The target is the bacterial ribosomal silencing factor RsfS: MNFRNLAKECAGLALTKKAKEILILDIRKLTSITDYFVICNGRSNIHVETIAESIVSKLKGKGIRPLHIEGEKQAQWLLIDYVGVIVHVFYEPTRKFYGLEKLWVEGKKVKFQEGKRKKPKRSSKL

The starting binder is a nanobody, numbered sequentially along its chain: QVQLVESGGGLVQAEGSLRLSCLVSGDIFSDAILGWYRQAPGKQREFVARIFSAGVTDYADSVRGRFTISKDNSKKTLYLQMGSLQPEDTAVYYCRLAYETEYWGQGTQVTVSS

Co-folded model of the target and the binder:
């Protein structure tokens, strides 16, 4: 499985649900815990759950299931473990409090959806 | 109109089992995040378990390994199988549905005697 592409896909799915401050970090040279972090935030506990739900639901449709999901009470921080990709969805103040990307400052940032600013023409709503 | 109705609560002895059900009206059941929360007297409501629309589950540490959340999309029913019950599990248990906003049931009492 190509975990770099999986990380980009997770970030794209987060973006479609209006997640903010989306960051992909390549941490392969820093730890053996995982290959990539995808970090983003939502503006409320429900929004955090919505972002996580979108990622999990869409990836399951492609036959990709997470190893597990962990979360704090009230969904202030949800972690989705895809083995080579760990997705962190934060309520924004919680992200600032933990400062996860600062702890991994030597992680290589991966480009995500550069230059794509066009409005969607239609929704895939079913 | 989305409505959630819990059932299956009651009095049980320690180490016993109960199965809670939550019947949901409306069309959004299959697409929603569903969950169980509980509130003991004098305490804040706390997370117990949730199930994402795709079936992935998440549990509070205090119930992991003892409780199992599941759902049946055709019956629009959420379940909580509670095993190895302890007096500390005594609470009102609430069903929750989240789909762009959240909905709550009225709660069902679970009482675990020693």
């Amino acid at each position: 499985m190509n975990f770099r592409n999986l990380a980009k896909e997770c970030a794209g799915l987060a973006l479609t649900k209006k997640a903010k401050e989306i960051l992909i970090l390549d941490i392969r040279k820093l730890t053996s815990i995982t290959d990539y972090f995808v970090i983003c935030n939502g503006r409320s506990n429900i929004h955090v759950e919505t972002i996580a739900e979108s990622i999990v639901s869409k990836l399951k449709g492609k036959g990709i299931r997470p190893l597990h999901i962990e979360g704090e009470k009230q969904a202030q921080w949800l972690l989705i473990d895809y083995v080579g990709v760990i997705v962190h969805v934060f309520y924004e103040p919680t992200r600032k409090f933990y400062g996860l990307e600062k702890l991994w400052v030597e992680g290589k940032k991966v480009k995500f959806q550069e230059g794509k600013r066009k409005k969607p023409k239609r929704s895939s709503k079913l | 109109q989305v409505q959630l109705v819990e059932s299956g609560g009651g009095l049980v002895q320690a180490e016993g089992s109960l199965r809670l059900s939550c019947l949901v009206s409306g069309d959004i059941f299959s697409d929603a995040i569903l969950g169980w929360y509980r509130q003991a007297p004098g305490k804040q409501r706390e997370f117990v378990a949730r199930i994402f629309s795709a079936g992935v589950t998440d549990y509070a540490d205090s119930v992991r390994g003892r409780f199992t959340i599941s759902k049946d999309n055709s019956k629009k029913t959420l379940y909580l199988q509670m095993g190895s019950l302890q007096p500390e599990d005594t609470a009102v248990y609430y069903c929750r549905l989240a789909y762009e906003t959240e909905y709550w049931g009225q709660g069902t009492q679970v009482t675990v005697s020693s």

Every structure and binding outcome here is a computational prediction, and none comes from an assay.

Q: Is R96L predicted to strengthen the binder's hold on the target?

A: No, predicted binding gets weaker. The swap replaces a positive charge in CDR3 with a hydrophobic side chain. Neither version docks reliably, so contacts cannot explain the drop, and the starting binder remains the parent sequence.

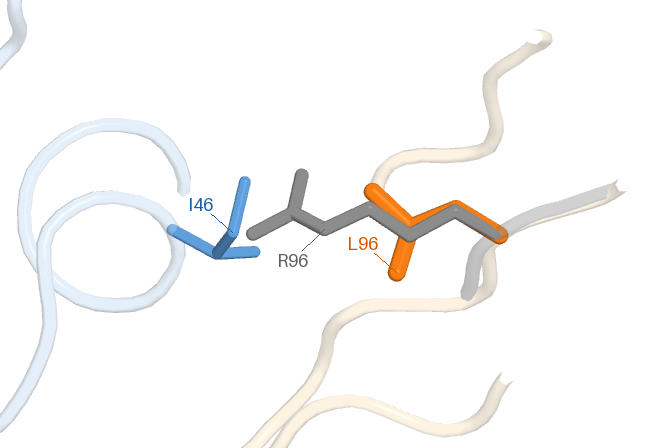
R96L near target Ile46, with the old binder laid onto the new pose, the old side chain gray, the new one orange and target residues blue. Here and below, any dashes link polar atoms that lie close in one sampled model; only those that persist from model to model count as bonds in the text.

Q: How does the F52G design stack up against the parent sequence on predicted binding?

A: Behind it. Glycine removes an aromatic ring from CDR2 and allows more backbone freedom. Either could matter, but both placements are too uncertain to tell.

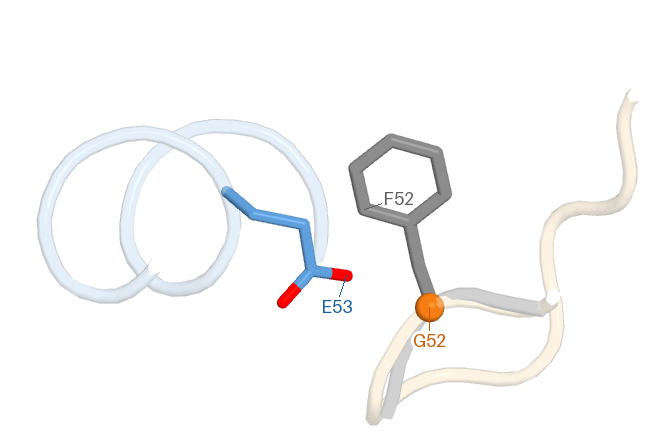
F52G near target Glu53, with the old binder laid onto the new pose.

Q: Is the A54Y design predicted to strengthen or weaken binding?

A: It is predicted to weaken it. A methyl group in CDR2 becomes a bulky ring, and the model still finds no convincing fit from which to read a cause.

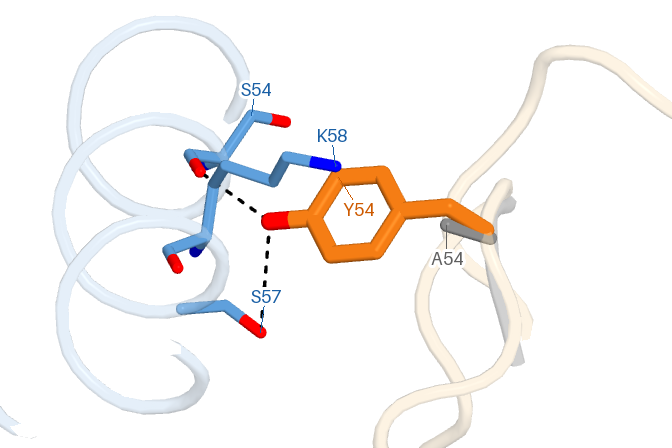
A54Y near target Ser54, Ser57 and Lys58, with the old binder laid onto the new pose.

Q: Does D58H tighten the binder's predicted grip?

A: Yes, greatly. A credible complex now emerges, with His58 of CDR2 resting against Ile69 and Glu70 on a target strand. Aspartate was probably repelled by this acidic neighborhood, whereas histidine is mostly neutral and offers a flat ring for packing. The D58H design becomes the parent sequence.

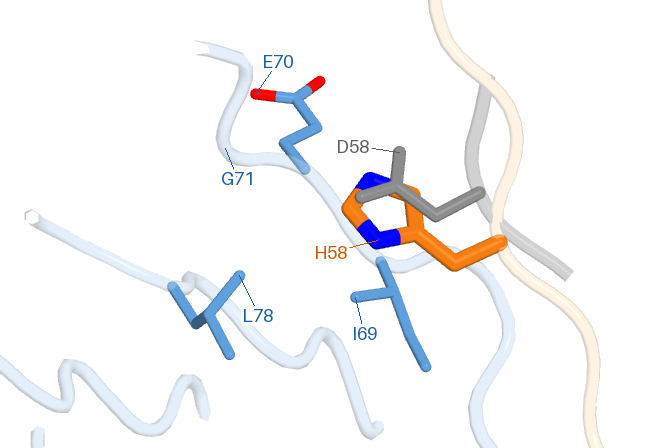
D58H with target Ile69, Glu70, Gly71 and Leu78.

Q: How does R50K/V56R/R96T compare with the parent sequence on predicted binding?

A: It falls far behind, with no dependable docking. In the parent, Arg50 of CDR2 and Arg96 of CDR3 both form salt bridges to the target's helical Glu49, while binder Val56 packs against target Val56, Lys60 and Pro66. Lysine keeps the charge but lacks arginine's forked tip, threonine has no charge, and the new Arg56 could repel target Lys60. Any of these might contribute.

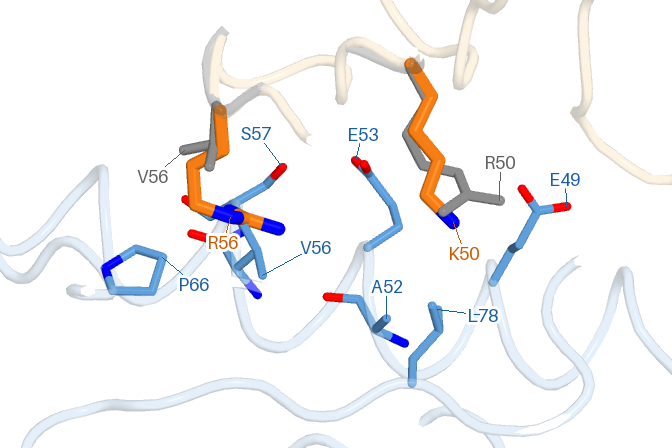
V56R and R50K laid onto the parent's pose, among target residues including Glu49, Val56 and Pro66.

Q: Is R50Y/A54T/R96I expected to strengthen or weaken binding?

A: It is expected to weaken it severely, and the placement becomes uncertain. Neither tyrosine nor isoleucine can replace a salt bridge to target Glu49. Threonine also adds a branch where binder Ala54 nestles against target Ser57 and Lys60 and hydrogen-bonds to them through backbone atoms. Lost charge pairing is a plausible cause, though it is not isolated.

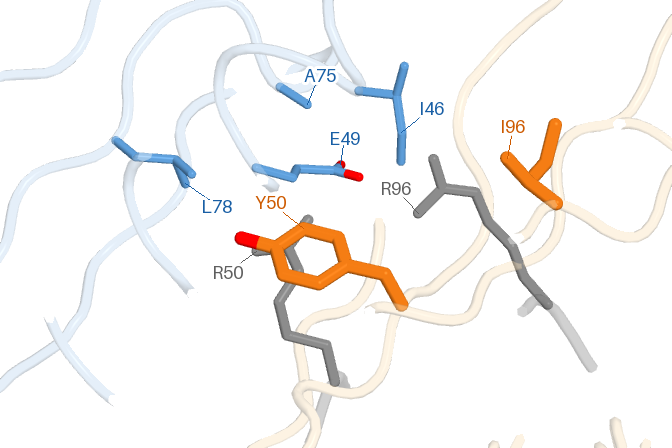
R50Y and R96I with target Ile46, Glu49, Ala75 and Leu78.

Q: Does I33V improve the predicted hold on the target?

A: No, predicted binding gets much weaker. This CDR1 position lies against target Glu49 and Glu53 before and after, so the contacts alone do not explain the loss. Valine is one carbon shorter and may cover the nonpolar stems of those glutamates less well.

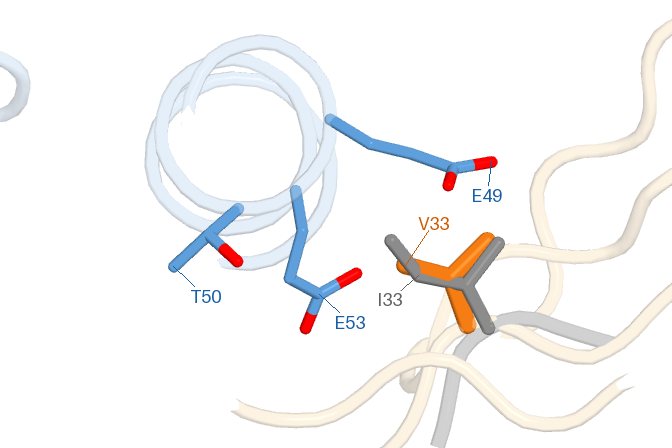
I33V with target Glu49, Thr50 and Glu53.

Q: Where does G55N stand against the parent sequence on predicted binding?

A: Far behind it. Gly55 in CDR2 only grazes target Lys60, yet with asparagine the model cannot settle on a complex. Glycine may be needed for the loop's shape, or there may be little room for a side chain.

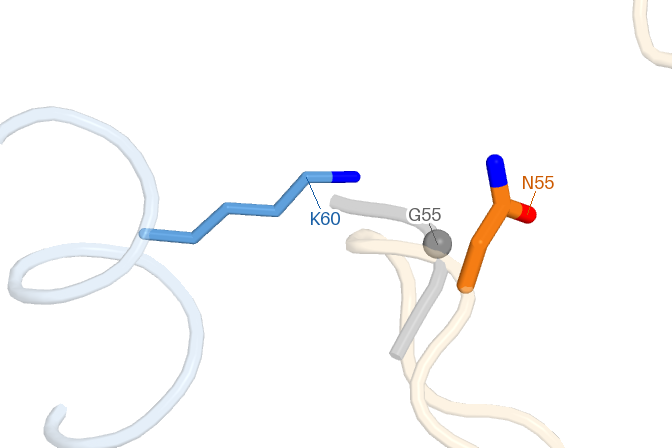
G55N with target Lys60.

Q: Is R50N/F52Y/S53K predicted to strengthen or weaken binding?

A: It is predicted to weaken it sharply, leaving no trustworthy arrangement. Asparagine gives up the salt bridge to target Glu49. Tyrosine adds a hydroxyl to the ring that sat against target Ala52, Glu53, Val56 and Ile69, a largely nonpolar patch. Lysine removes the serine hydroxyl that bonded to target Glu53 and Ser57. The design cannot separate these effects.

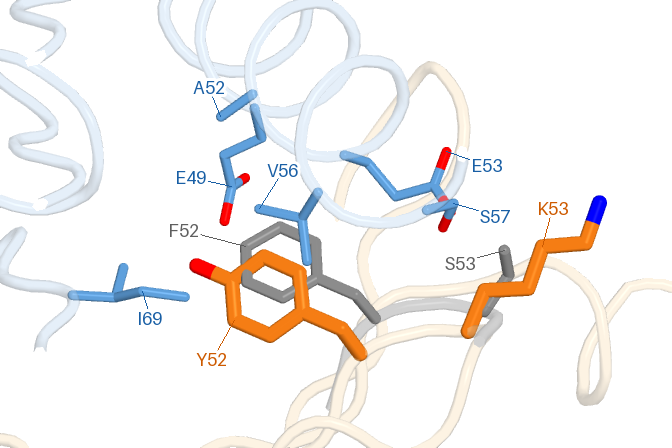
F52Y and S53K with target residues including Ala52, Glu53, Val56, Ser57 and Ile69.

Q: Does A54L/G55Y/E102V strengthen predicted binding?

A: No, it weakens it greatly, and the docking is no longer clear. Two tiny CDR2 residues beside target Lys60 become large ones, which may crowd the helix. In CDR3, valine shortens the side chain that leaned on target Ile46. Each swap's share is unknown.

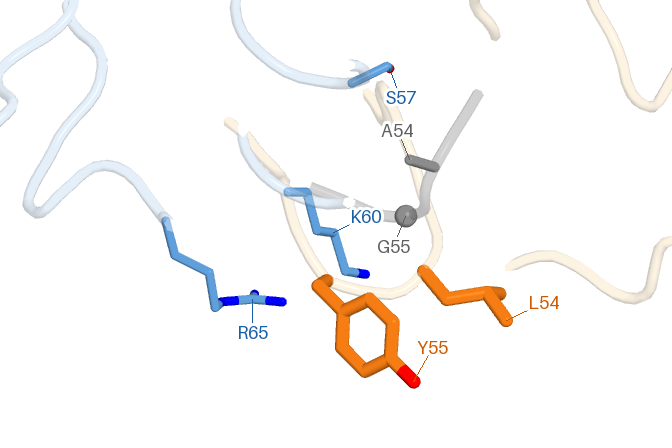
A54L and G55Y laid onto the parent's pose, with target Ser57, Lys60 and Arg65.

Q: How does F52L stack up against the parent sequence in the predictions?

A: Far behind it, without a reliable fit. Leucine is still hydrophobic, but smaller and not flat. The patch formed by target Ala52, Glu53, Val56 and Ile69 therefore seems to need phenylalanine's shape as well as its nonpolar character.

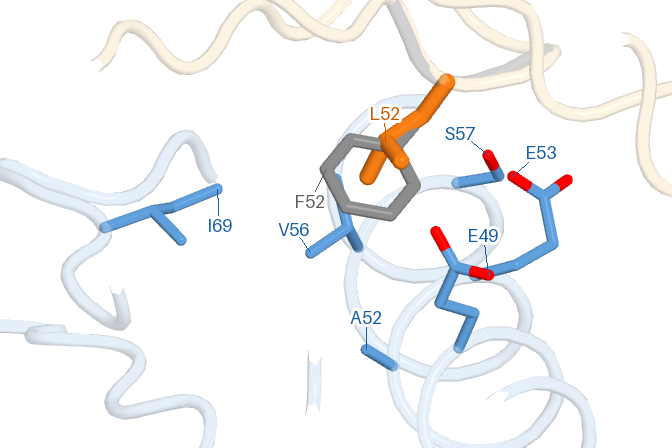
F52L laid onto the parent's pose, with target residues including Ala52, Glu53, Val56 and Ile69.

Q: Is I33Q/S53G/E102L expected to strengthen or weaken binding?

A: It is expected to weaken it heavily, and no well-defined complex remains. Glutamine makes the contact with target Glu49 and Glu53 more polar, and glycine removes the hydroxyl serving target Glu53 and Ser57. Leucine might seem a natural partner for target Ile46, but its own effect cannot be read from this combination.

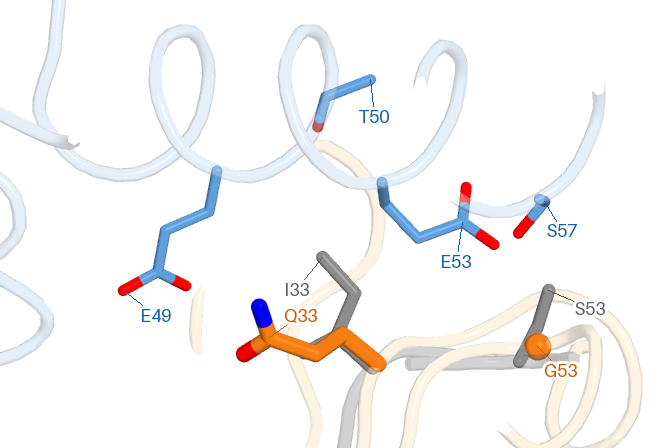
I33Q and S53G with target Glu49, Thr50, Glu53 and Ser57.

Q: Does R50N/G55S/V56F give a stronger predicted hold?

A: No, a far weaker one, with the binder's position left in doubt. The salt bridge from Arg50 to target Glu49 goes, position 55 gains a side chain, and a large ring replaces the valine beside target Val56, Lys60 and Pro66. Lost charge, loop strain and crowding are all possible causes.

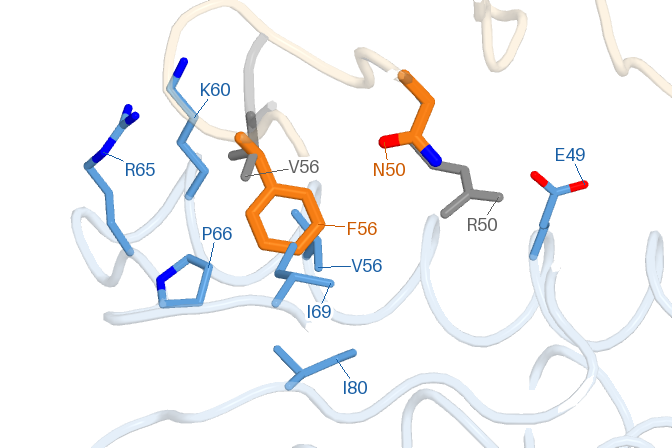
V56F and R50N laid onto the parent's pose, with target residues including Glu49, Val56, Lys60 and Pro66.

Q: How does D31S/V56I/A98S compare with the parent sequence on predicted binding?

A: It comes out ahead. Binder Ile56 keeps valine's contacts with target Val56, Lys60 and Pro66 and also reaches Arg65. In CDR3, Ser98 hydrogen-bonds to target Glu49, which alanine only brushed. Ser31 in CDR1 just skims target Glu53, as aspartate did, but without the like charge. These changes seem to outweigh a lost backbone hydrogen bond between binder Ala54 and target Ser57, although no single swap can take the credit. All three join D58H in the new parent sequence.

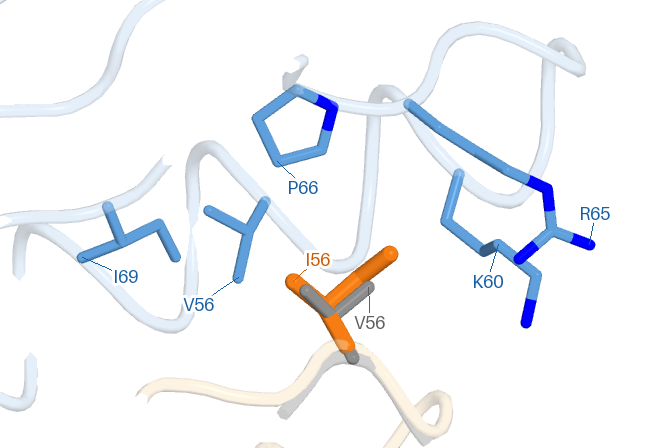
V56I with target Val56, Lys60, Arg65, Pro66 and Ile69.

Q: Is F52W predicted to strengthen or weaken binding?

A: It is predicted to weaken it greatly. Tryptophan keeps phenylalanine's partners and reaches target Leu78, but the binder shifts. Binder Ser53 and Ala54 gain backbone hydrogen bonds to target Lys60 and Arg65 respectively, and Ile56 meets target Ile69. Meanwhile, binder Arg50 loses its salt bridge to target Glu49, and target Ser57 loses both its hydrogen bond from Ser53 and its packing with Ala54. The larger ring apparently trades valuable interactions for poorer ones.

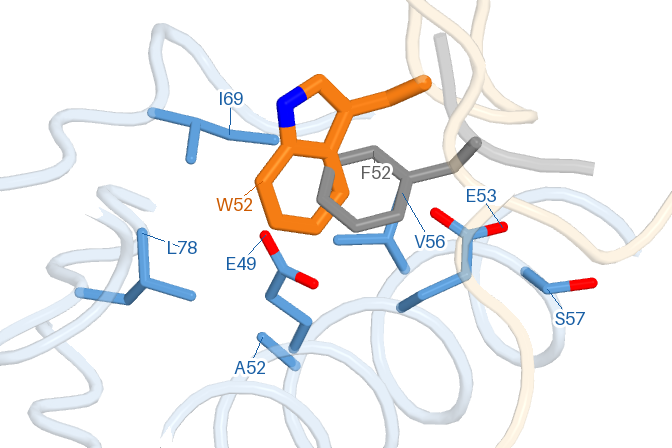
F52W with target residues including Glu49, Ala52, Val56, Ile69 and Leu78.

Q: Does S31L strengthen the binder's predicted grip?

A: No, predicted binding gets much weaker. Both side chains make only glancing contact with target Glu53, so the interface offers no clear explanation. Leucine may leave nonpolar surface exposed or disturb CDR1.

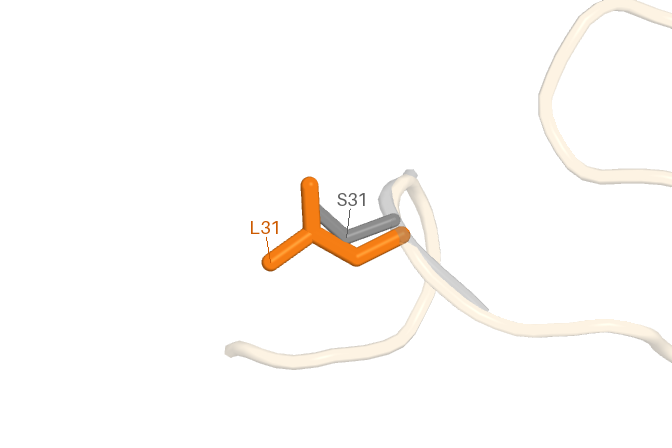
S31L, with no target residue close enough to be drawn.

Q: Where does S53K stand against the parent sequence on predicted binding?

A: Far behind it. The backbone hydrogen bond to target Glu53 survives, but serine's side-chain bonds to Glu53 and Ser57 disappear, and binder Ala54 no longer packs against target Lys60. Lysine forms no salt bridge in return. A short hydroxyl seems to suit this spot better than a long, charged chain.

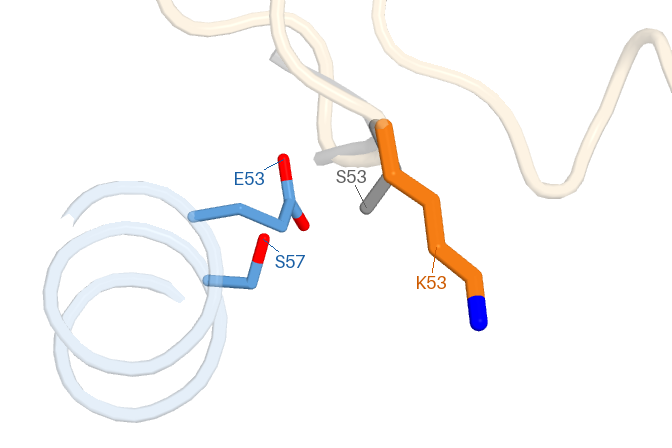
S53K with target Glu53 and Ser57.

The best design overall carries D31S/V56I/D58H/A98S and is predicted to bind far better than the start, with moderate confidence in its interface: QVQLVESGGGLVQAEGSLRLSCLVSGDIFSSAILGWYRQAPGKQREFVARIFSAGITHYADSVRGRFTISKDNSKKTLYLQMGSLQPEDTAVYYCRLSYETEYWGQGTQVTVSS

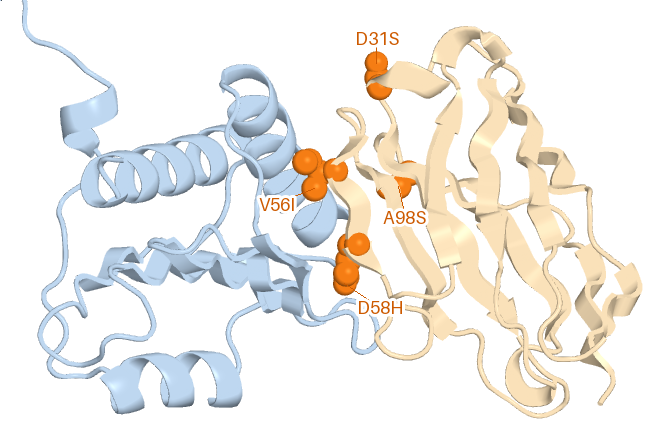
The whole final complex, with the target pale blue, the binder pale orange and side chains that differ from the start as orange spheres.

The predictions favor a binder that answers the target's acidic residues with positive charge and hydrogen bonds. Binder Arg50 pairs with target Glu49 and Glu72, while Arg96 and Ser98 also engage Glu49. Position 58 favors histidine over aspartate, the one swap shown to help on its own. In the final model, His58 packs against target Ile69 and Glu70 and hydrogen-bonds to the backbone of Gly71.

The nonpolar contacts appear to need closely matched sizes. The models favor phenylalanine at binder position 52, against target Ala52, Glu53, Val56 and Ile69, and isoleucine at 33, against target Glu49 and Glu53. A branched aliphatic residue at binder position 56 suits target Val56, Lys60, Arg65 and Pro66. Binder Ser53, Ala54 and Gly55 keep CDR2 compact along the helix, with the serine bonding to target Glu53 and Ser57. Framework Phe47 and CDR3 Glu102 add packing on target Glu72 and Ile46 respectively, though neither was changed alone.

The predictions argue against resizing binder Phe52, shortening Ile33, enlarging residues 53 to 55, putting leucine at 31, or giving up the arginines that face target Glu49.